Fitting a helical minibinder to an N-acetyltransferase domain

How do you get a small protein to hold on to a stretch of beta sheet where greasy side chains lie next to charged ones? Covering the greasy groups releases water, which is favorable, but taking water away from a charge has a cost. That is the problem posed by our target, an N-acetyltransferase domain-containing protein from Bacillales.

Here is the target sequence: MKDIDSKMIDQSIQHLLSYAMSSNAVIQEYDKYIYLSNRKLYAFLSENMTIGCIGIEIFETSNCIIKHLAVLPTQREMNVATKMIDFITEKHSLTQISAETDGEAVGFYEKYGFEITSLGEKYPGVERFLCIYKTISNS

And here is the starting minibinder, 71 residues long: MTVEERILAELRPLMEELRDAGTSPAEAHARAHEAFDRLVAQYVPPGDKERYDELEDAFFLAFVYVLFFQQ

The two are predicted to dock like this:
Amino acid sequence: MKDIDSKMIDQSIQHLLSYAMSSNAVIQEYDKYIYLSNRKLYAFLSENMTIGCIGIEIFETSNCIIKHLAVLPTQREMNVATKMIDFITEKHSLTQISAETDGEAVGFYEKYGFEITSLGEKYPGVERFLCIYKTISNS
Amino acid sequence: MTVEERILAELRPLMEELRDAGTSPAEAHARAHEAFDRLVAQYVPPGDKERYDELEDAFFLAFVYVLFFQQ
Repeated sequence: MKDIDSKMIDQSIQHLLSYAMSSNAVIQEYDKYIYLSNRKLYAFLSENMTIGCIGIEIFETSNCIIKHLAVLPTQREMNVATKMIDFITEKHSLTQISAETDGEAVGFYEKYGFEITSLGEKYPGVERFLCIYKTISNS
Repeated sequence: MTVEERILAELRPLMEELRDAGTSPAEAHARAHEAFDRLVAQYVPPGDKERYDELEDAFFLAFVYVLFFQQ
């Protein structure tokens, strides 16, 4: 996993982020990761290729929202996304993680161990899910 | 105060009431989001999806913080 801190967005990162948001928003959201101290962006590399990225917003030191999670379509294995969440959890000593997602991705969050709550359909066929994960506290 | 700050300040008492009453997460979100939509309609022209999405992101952060992370 690599910390993405370049002021110039790499083409592979721009491509990955376009899977998690509108292409028109990519540069604006990337700049937030670079210039806002509570936002971090990490890249997952395999065989010299950037194949995934995870963007988070940290608040209250150990709480996080996953803003963007993307894996290349040809590399969409549960292990890549799992490894990225494991990495940020350890790196930032996270105790609580949240995400809002869709029906295509919610199965991954459930398998990882997130508690899933349906938020209903905002529009017909557009169901959203709240995902909450509380990490294990060592006593 | 920005429009975001005004909307969140008006929503905060409702979100705290939902939390304190032990409302289920799904019901709490539905009620808070309904109030959010009414408030946004007062400040944002219909069809401004980019502005709506920005405000909804701020709403989601505040909702999660109040309902799940704040003690």

Every structure and outcome that follows is a computed prediction, with no measurement behind it. Each trial makes one or more swaps in the parent sequence, meaning the best binder so far, and is judged against it. We begin with a design that cannot be placed on the target with any confidence.

Our first trial is P25L, in the binder's second helix. For this variant, binding to the target probably deteriorates. Leucine frees the backbone from proline's ring, but neither version has a reliable bound structure, so contacts cannot tell us why.

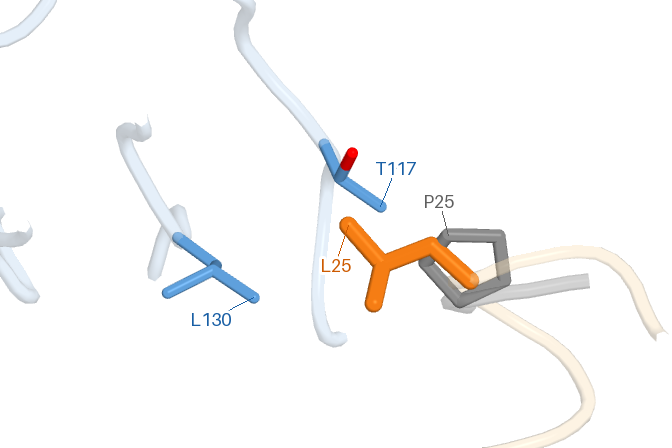
The P25L swap near target T117 and L130, with the old side chain gray, the new one orange and target residues blue. Here and below, any dashes link polar atoms that lie close in one sampled model; only those that persist from model to model count as bonds in the text.

Next comes H29V/E56Q, and this variant is predicted to lose affinity. Helix 2 trades a histidine for a branched hydrocarbon, while helix 3 gives up a negative charge. The placement remains uncertain, and we cannot assign the loss to either swap.

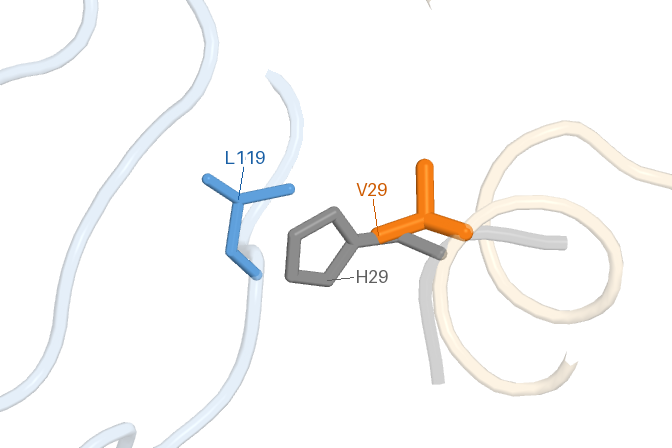
The H29V swap, shown with target L119.

In the H29Q variant, predicted recognition of the target is about the same. Here a bound arrangement does emerge, with the glutamine resting against target L119. That contact brings no clear advantage, so we keep the starting design.

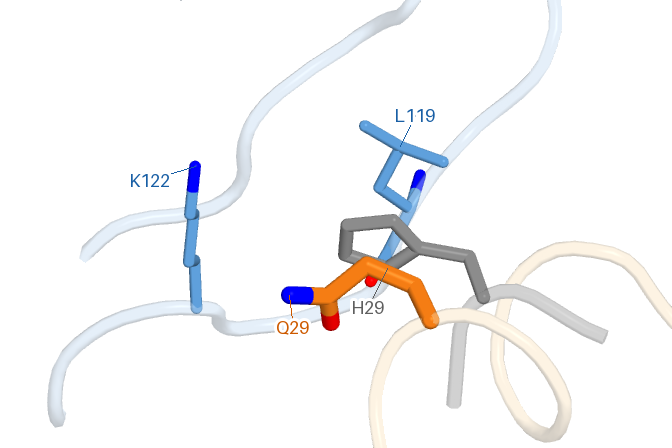
The H29Q swap, with target L119 and K122.

For the Y65F variant, binding probably persists much as before. This swap removes the hydroxyl from an aromatic ring in helix 3. With no dependable complex before or after, we learn little about that hydroxyl.

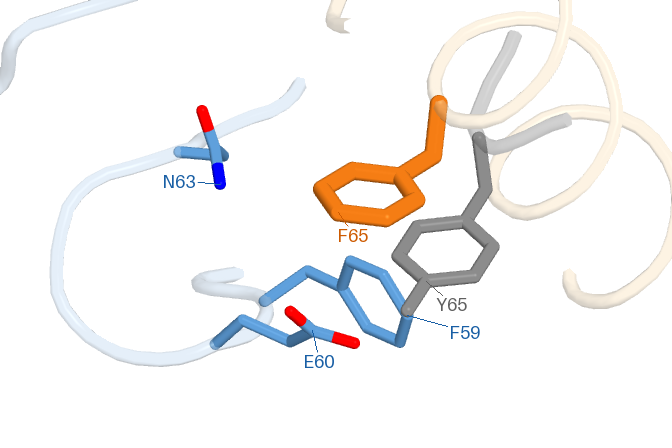
The Y65F swap, with target F59, E60 and N63.

At the same position, the Y65K variant is expected to keep roughly the same affinity. A flexible, positive chain is very different from a ring, but the binder still has no settled placement in which to judge the difference.

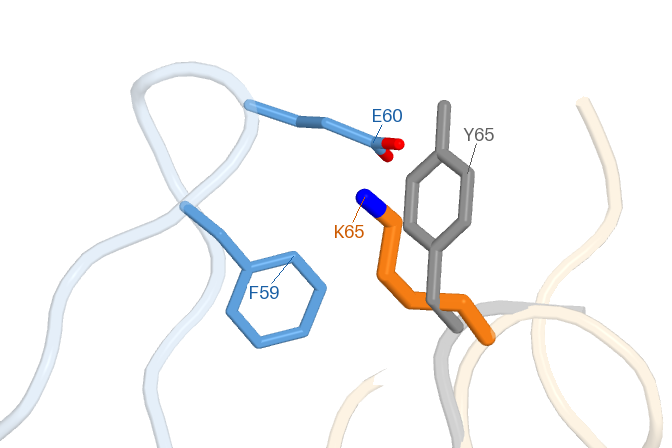
The Y65K swap, with target F59 and E60.

In the F60R/F69V variant, modelled recognition is essentially unchanged. Helix 3 loses two aromatic rings, one to a charge and one to a small hydrocarbon. Since neither design docks convincingly, this does not show that the rings are dispensable in a formed interface.

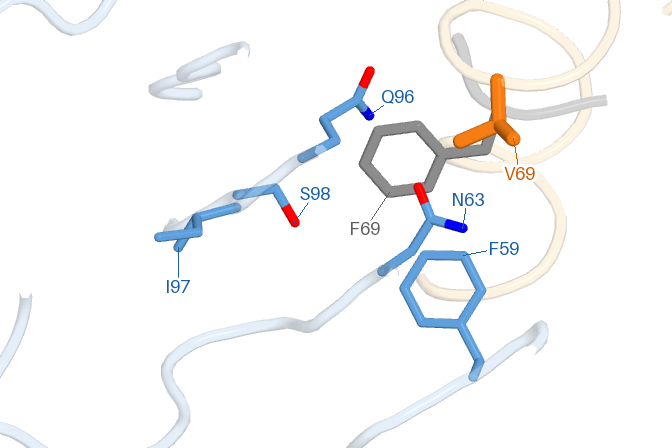
The F69V swap, with target F59, N63, Q96, I97 and S98.

Now take L61T, also in helix 3. For this variant, binding probably improves by a large margin. With leucine there is no trustworthy complex; with threonine, the side chain nestles against target F59 and I65 and hydrogen bonds to target K67. Threonine carries both a methyl and a hydroxyl, which plausibly suits a spot where a greasy patch meets a charge, whereas the bulkier leucine offers only hydrocarbon. This variant becomes the parent sequence.

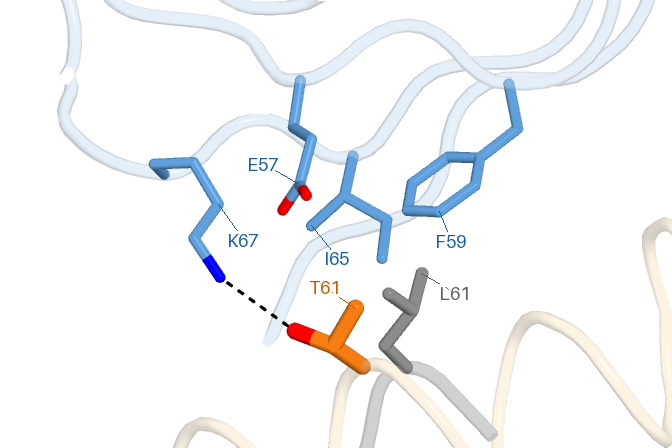
The L61T swap, with target E57, F59, I65 and K67.

The D53Y/F68L variant, with both swaps in helix 3, is computed to lose affinity. Binder D53 forms a salt bridge with K122 in a target loop, and tyrosine exchanges it for contact with neighboring Y123. Leucine at 68 preserves the phenylalanine's contacts with target L130 and I132, along with the backbone hydrogen bond to target Q96. The missing salt bridge is the natural suspect, although the swaps are not tested separately.

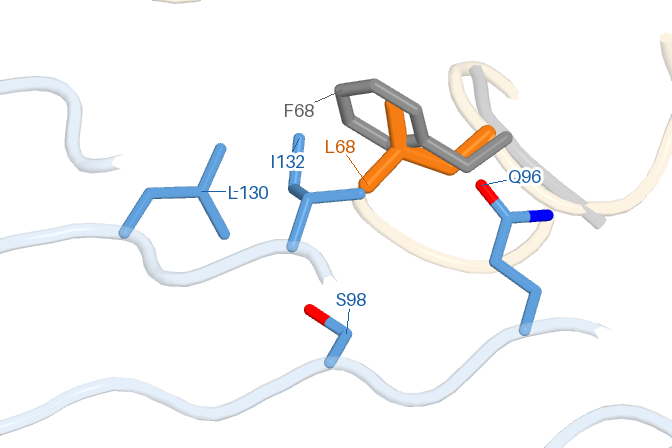
The F68L swap, with target Q96, S98, L130 and I132.

In the F69L variant, predicted recognition is far poorer. Near the end of helix 3, binder F69 spreads across target F59, N63, C64, I65 and Q96, and leucine no longer reaches C64 or I65. Some contacts form elsewhere, but binder D53 loses its salt bridge, T61 leaves target F59, and binder F68 loses its backbone hydrogen bond. Being hydrophobic seems insufficient here; the breadth of the ring may help seat the whole helix.

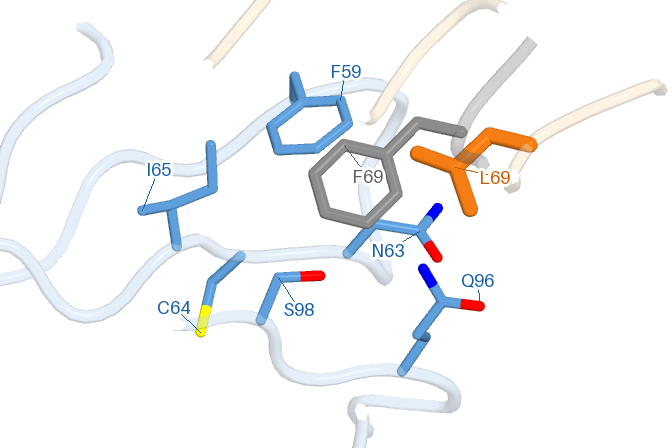
The F69L swap, with target F59, N63, C64, I65, Q96 and S98.

For the H29E/D57A variant, binding probably deteriorates sharply. In the parent sequence, H29 leans on target L119 and D57, in helix 3, pairs with target K67. After the swaps, the binder can no longer be placed reliably. Removing the salt bridge could be responsible, as could putting a charge beside a leucine, or both.

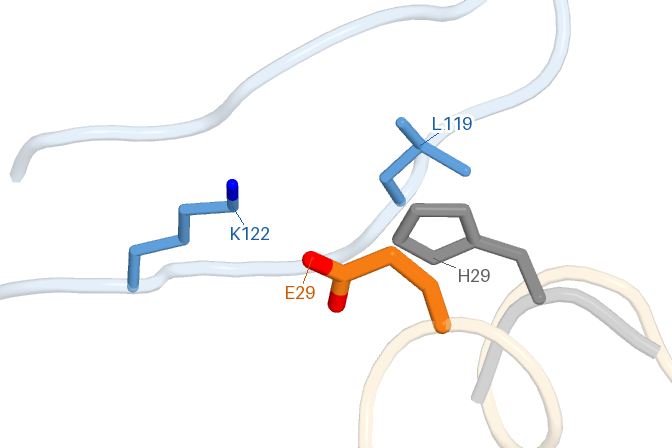
The H29E swap, with target L119 and K122.

The F68D variant is expected to lose a great deal of affinity. Where phenylalanine covers target L130 and I132, aspartate only grazes target E60, N63 and Q96. The binder shifts, and its T61 and F69 both come away from target F59. We can infer that a carboxylate is poorly suited to lying on that hydrocarbon surface.

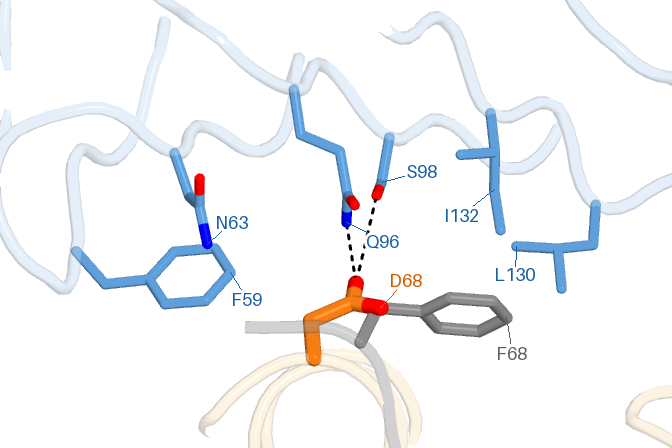
The F68D swap, with target F59, N63, Q96, S98, L130 and I132.

In the F69T variant, modelled recognition is much poorer. Threonine touches target E60 and leaves the ring's broad footprint behind. Binder Y65 and F68 lose their hydrogen bonds, and binder E56 ends up near the like charge of target E100. The side chain that suits position 61 is apparently too small and polar for this one.

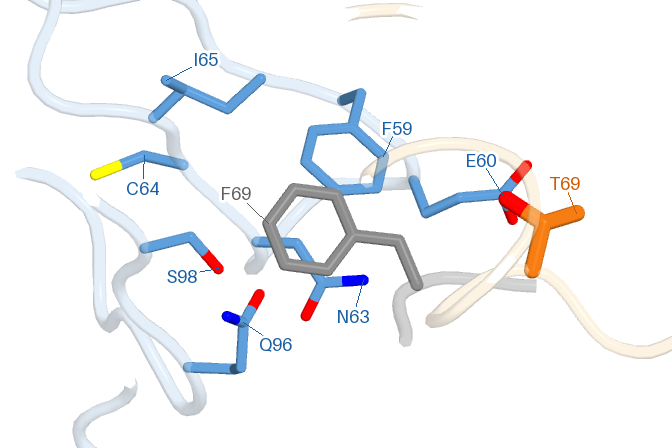
The F69T swap, with target F59, E60, N63, C64, I65, Q96 and S98.

For the E56D/F68V variant, binding probably improves. The shorter acid at 56 retains the salt bridge to target K122, although it sits near the negative target E100. Valine at 68 still touches target I132 but gives up L130 and the backbone hydrogen bond to Q96. Meanwhile, binder V64 and F69 both gain contact with target S98. Perhaps smaller side chains let the helix settle more snugly, though neither swap can take the credit alone. Both join L61T in the parent sequence.

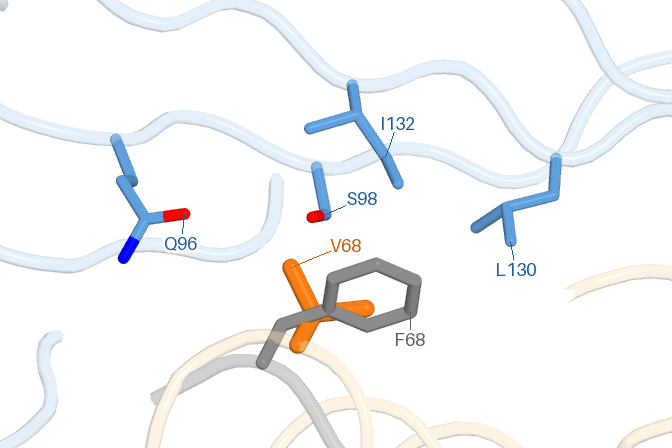
The F68V swap, with target Q96, S98, L130 and I132.

The F60M variant is predicted to keep about the same affinity. Phenylalanine lies across target A99, E100 and L130, while methionine meets only E100, and binder V64 slips off target S98. The thinner contacts do not explain the even result. With no clear gain, F60 stays.

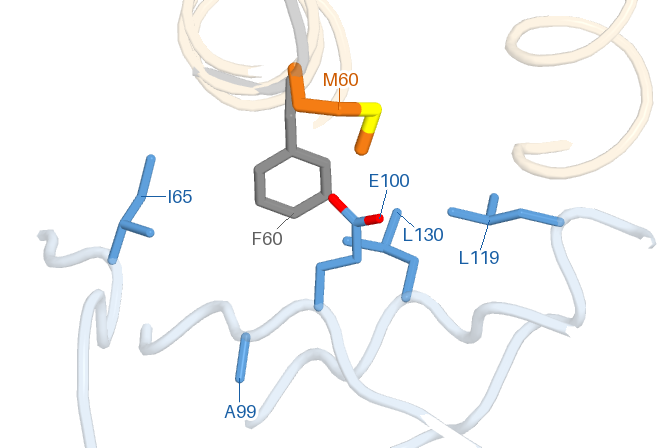
The F60M swap, with target I65, A99, E100, L119 and L130.

In the D57L variant, computed recognition is poorer. Leucine still lies against target K67, but it cannot make aspartate's salt bridge. Elsewhere, binder E50 reaches target N24, and binder E54 pairs with target K32 while approaching the like charge of target E29. Binder Y65 also loses its packing against target E60. This single swap suggests that answering the charge of K67 matters more than simply touching it.

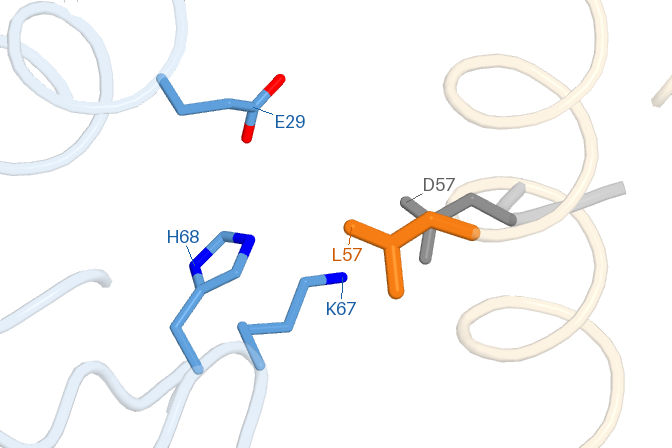
The D57L swap, with target E29, K67 and H68.

For the R12Y variant, binding probably persists with little change. This position is in helix 1, and neither arginine nor tyrosine makes lasting contact with the target, which fits the outcome. The swap is not carried forward.

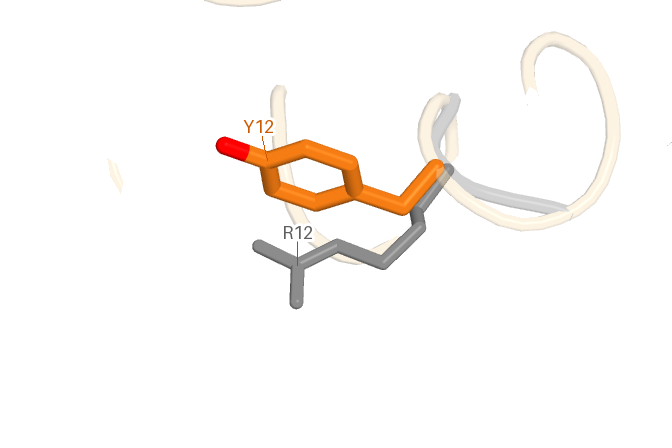
The R12Y swap, with no target residue near enough to be drawn.

The S24D/F69E variant is expected to lose affinity. Binder position 24 is in a loop and has no steady contact in either form. At 69, glutamate abandons the ring's contacts and sits near another acid, target E60. Binder Y65 moves its hydrogen bond from target E60 to E57, and binder T61 leaves target F59. F69E is the likelier cause, given the single swaps at that position, but this trial does not isolate it.

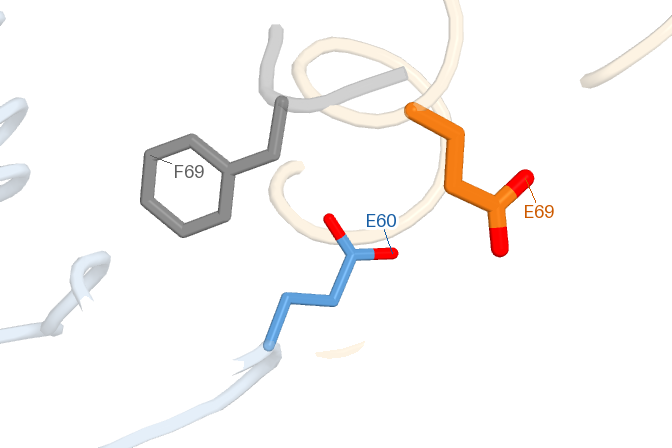
The F69E swap, with target E60 and the old binder laid onto the new pose.

In the T61R variant, predicted recognition is poorer. Arginine maintains contact with target F59 and I65 and even adds a salt bridge to target E57. However, threonine's hydrogen bond to target K67 is gone, and a positive charge now sits close to both that lysine and target R39. Those costs plausibly outweigh the new pairing.

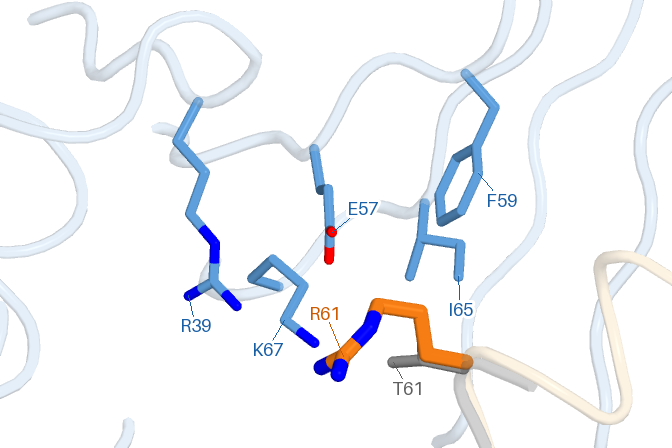
The T61R swap, with target R39, E57, F59, I65 and K67.

For the R12Y/F60M variant, binding probably stays about level. Position 12 remains out of steady contact. Methionine this time rests on target L119 in place of the ring's A99, E100 and L130, and binder V64 again loses target S98. Position 60 seems able to accommodate a flexible hydrophobic chain in more than one way, without benefiting from it.

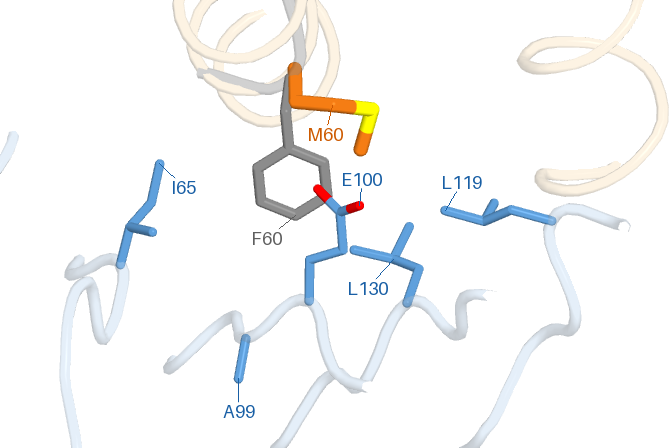
The F60M swap, shown among target I65, A99, E100, L119 and L130.

The best design overall is therefore E56D/L61T/F68V. It has a confidently modelled interface and is predicted to bind far better than the start.

Here is its sequence: MTVEERILAELRPLMEELRDAGTSPAEAHARAHEAFDRLVAQYVPPGDKERYDELDDAFFTAFVYVLVFQQ

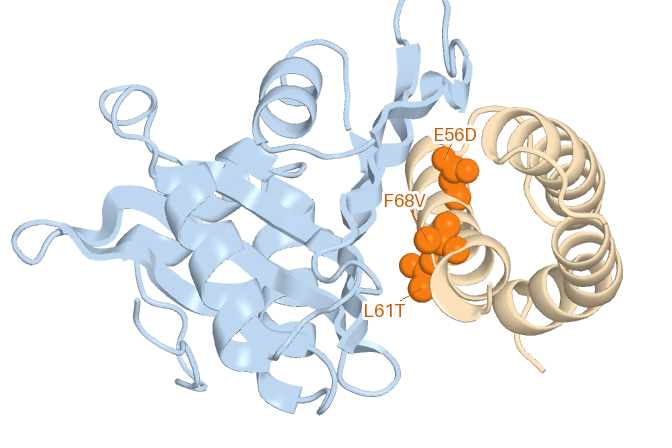
The whole final complex, with the target pale blue, the binder pale orange and the side chains that differ from the start as orange spheres.

So what does this target want from a binder? The predictions favor an interface carried by helix 3, with H29 of helix 2 resting on target L119. At binder position 61, they favor a small side chain that can both touch hydrocarbon and hydrogen bond to target K67, as threonine does. At 69, they favor a broad aromatic ring over the patch around target F59 and I65. Between these, binder V64 adds hydrophobic contact, and Y65 offers a ring to target F59 and a hydrogen bond to target E60.

They also favor acids facing the target's lysines: binder D57 for K67, and binder D53 and D56 for K122, with the cleanest evidence at 57. Position 68 appears to need a hydrophobic side chain, and valine is enough, at least alongside D56. Position 60 accepts phenylalanine or methionine.

What the predictions argue against is leucine or arginine at 61, a smaller or charged replacement for the ring at 69, an acid at 68, and giving up a salt bridge to a target lysine in exchange for mere contact.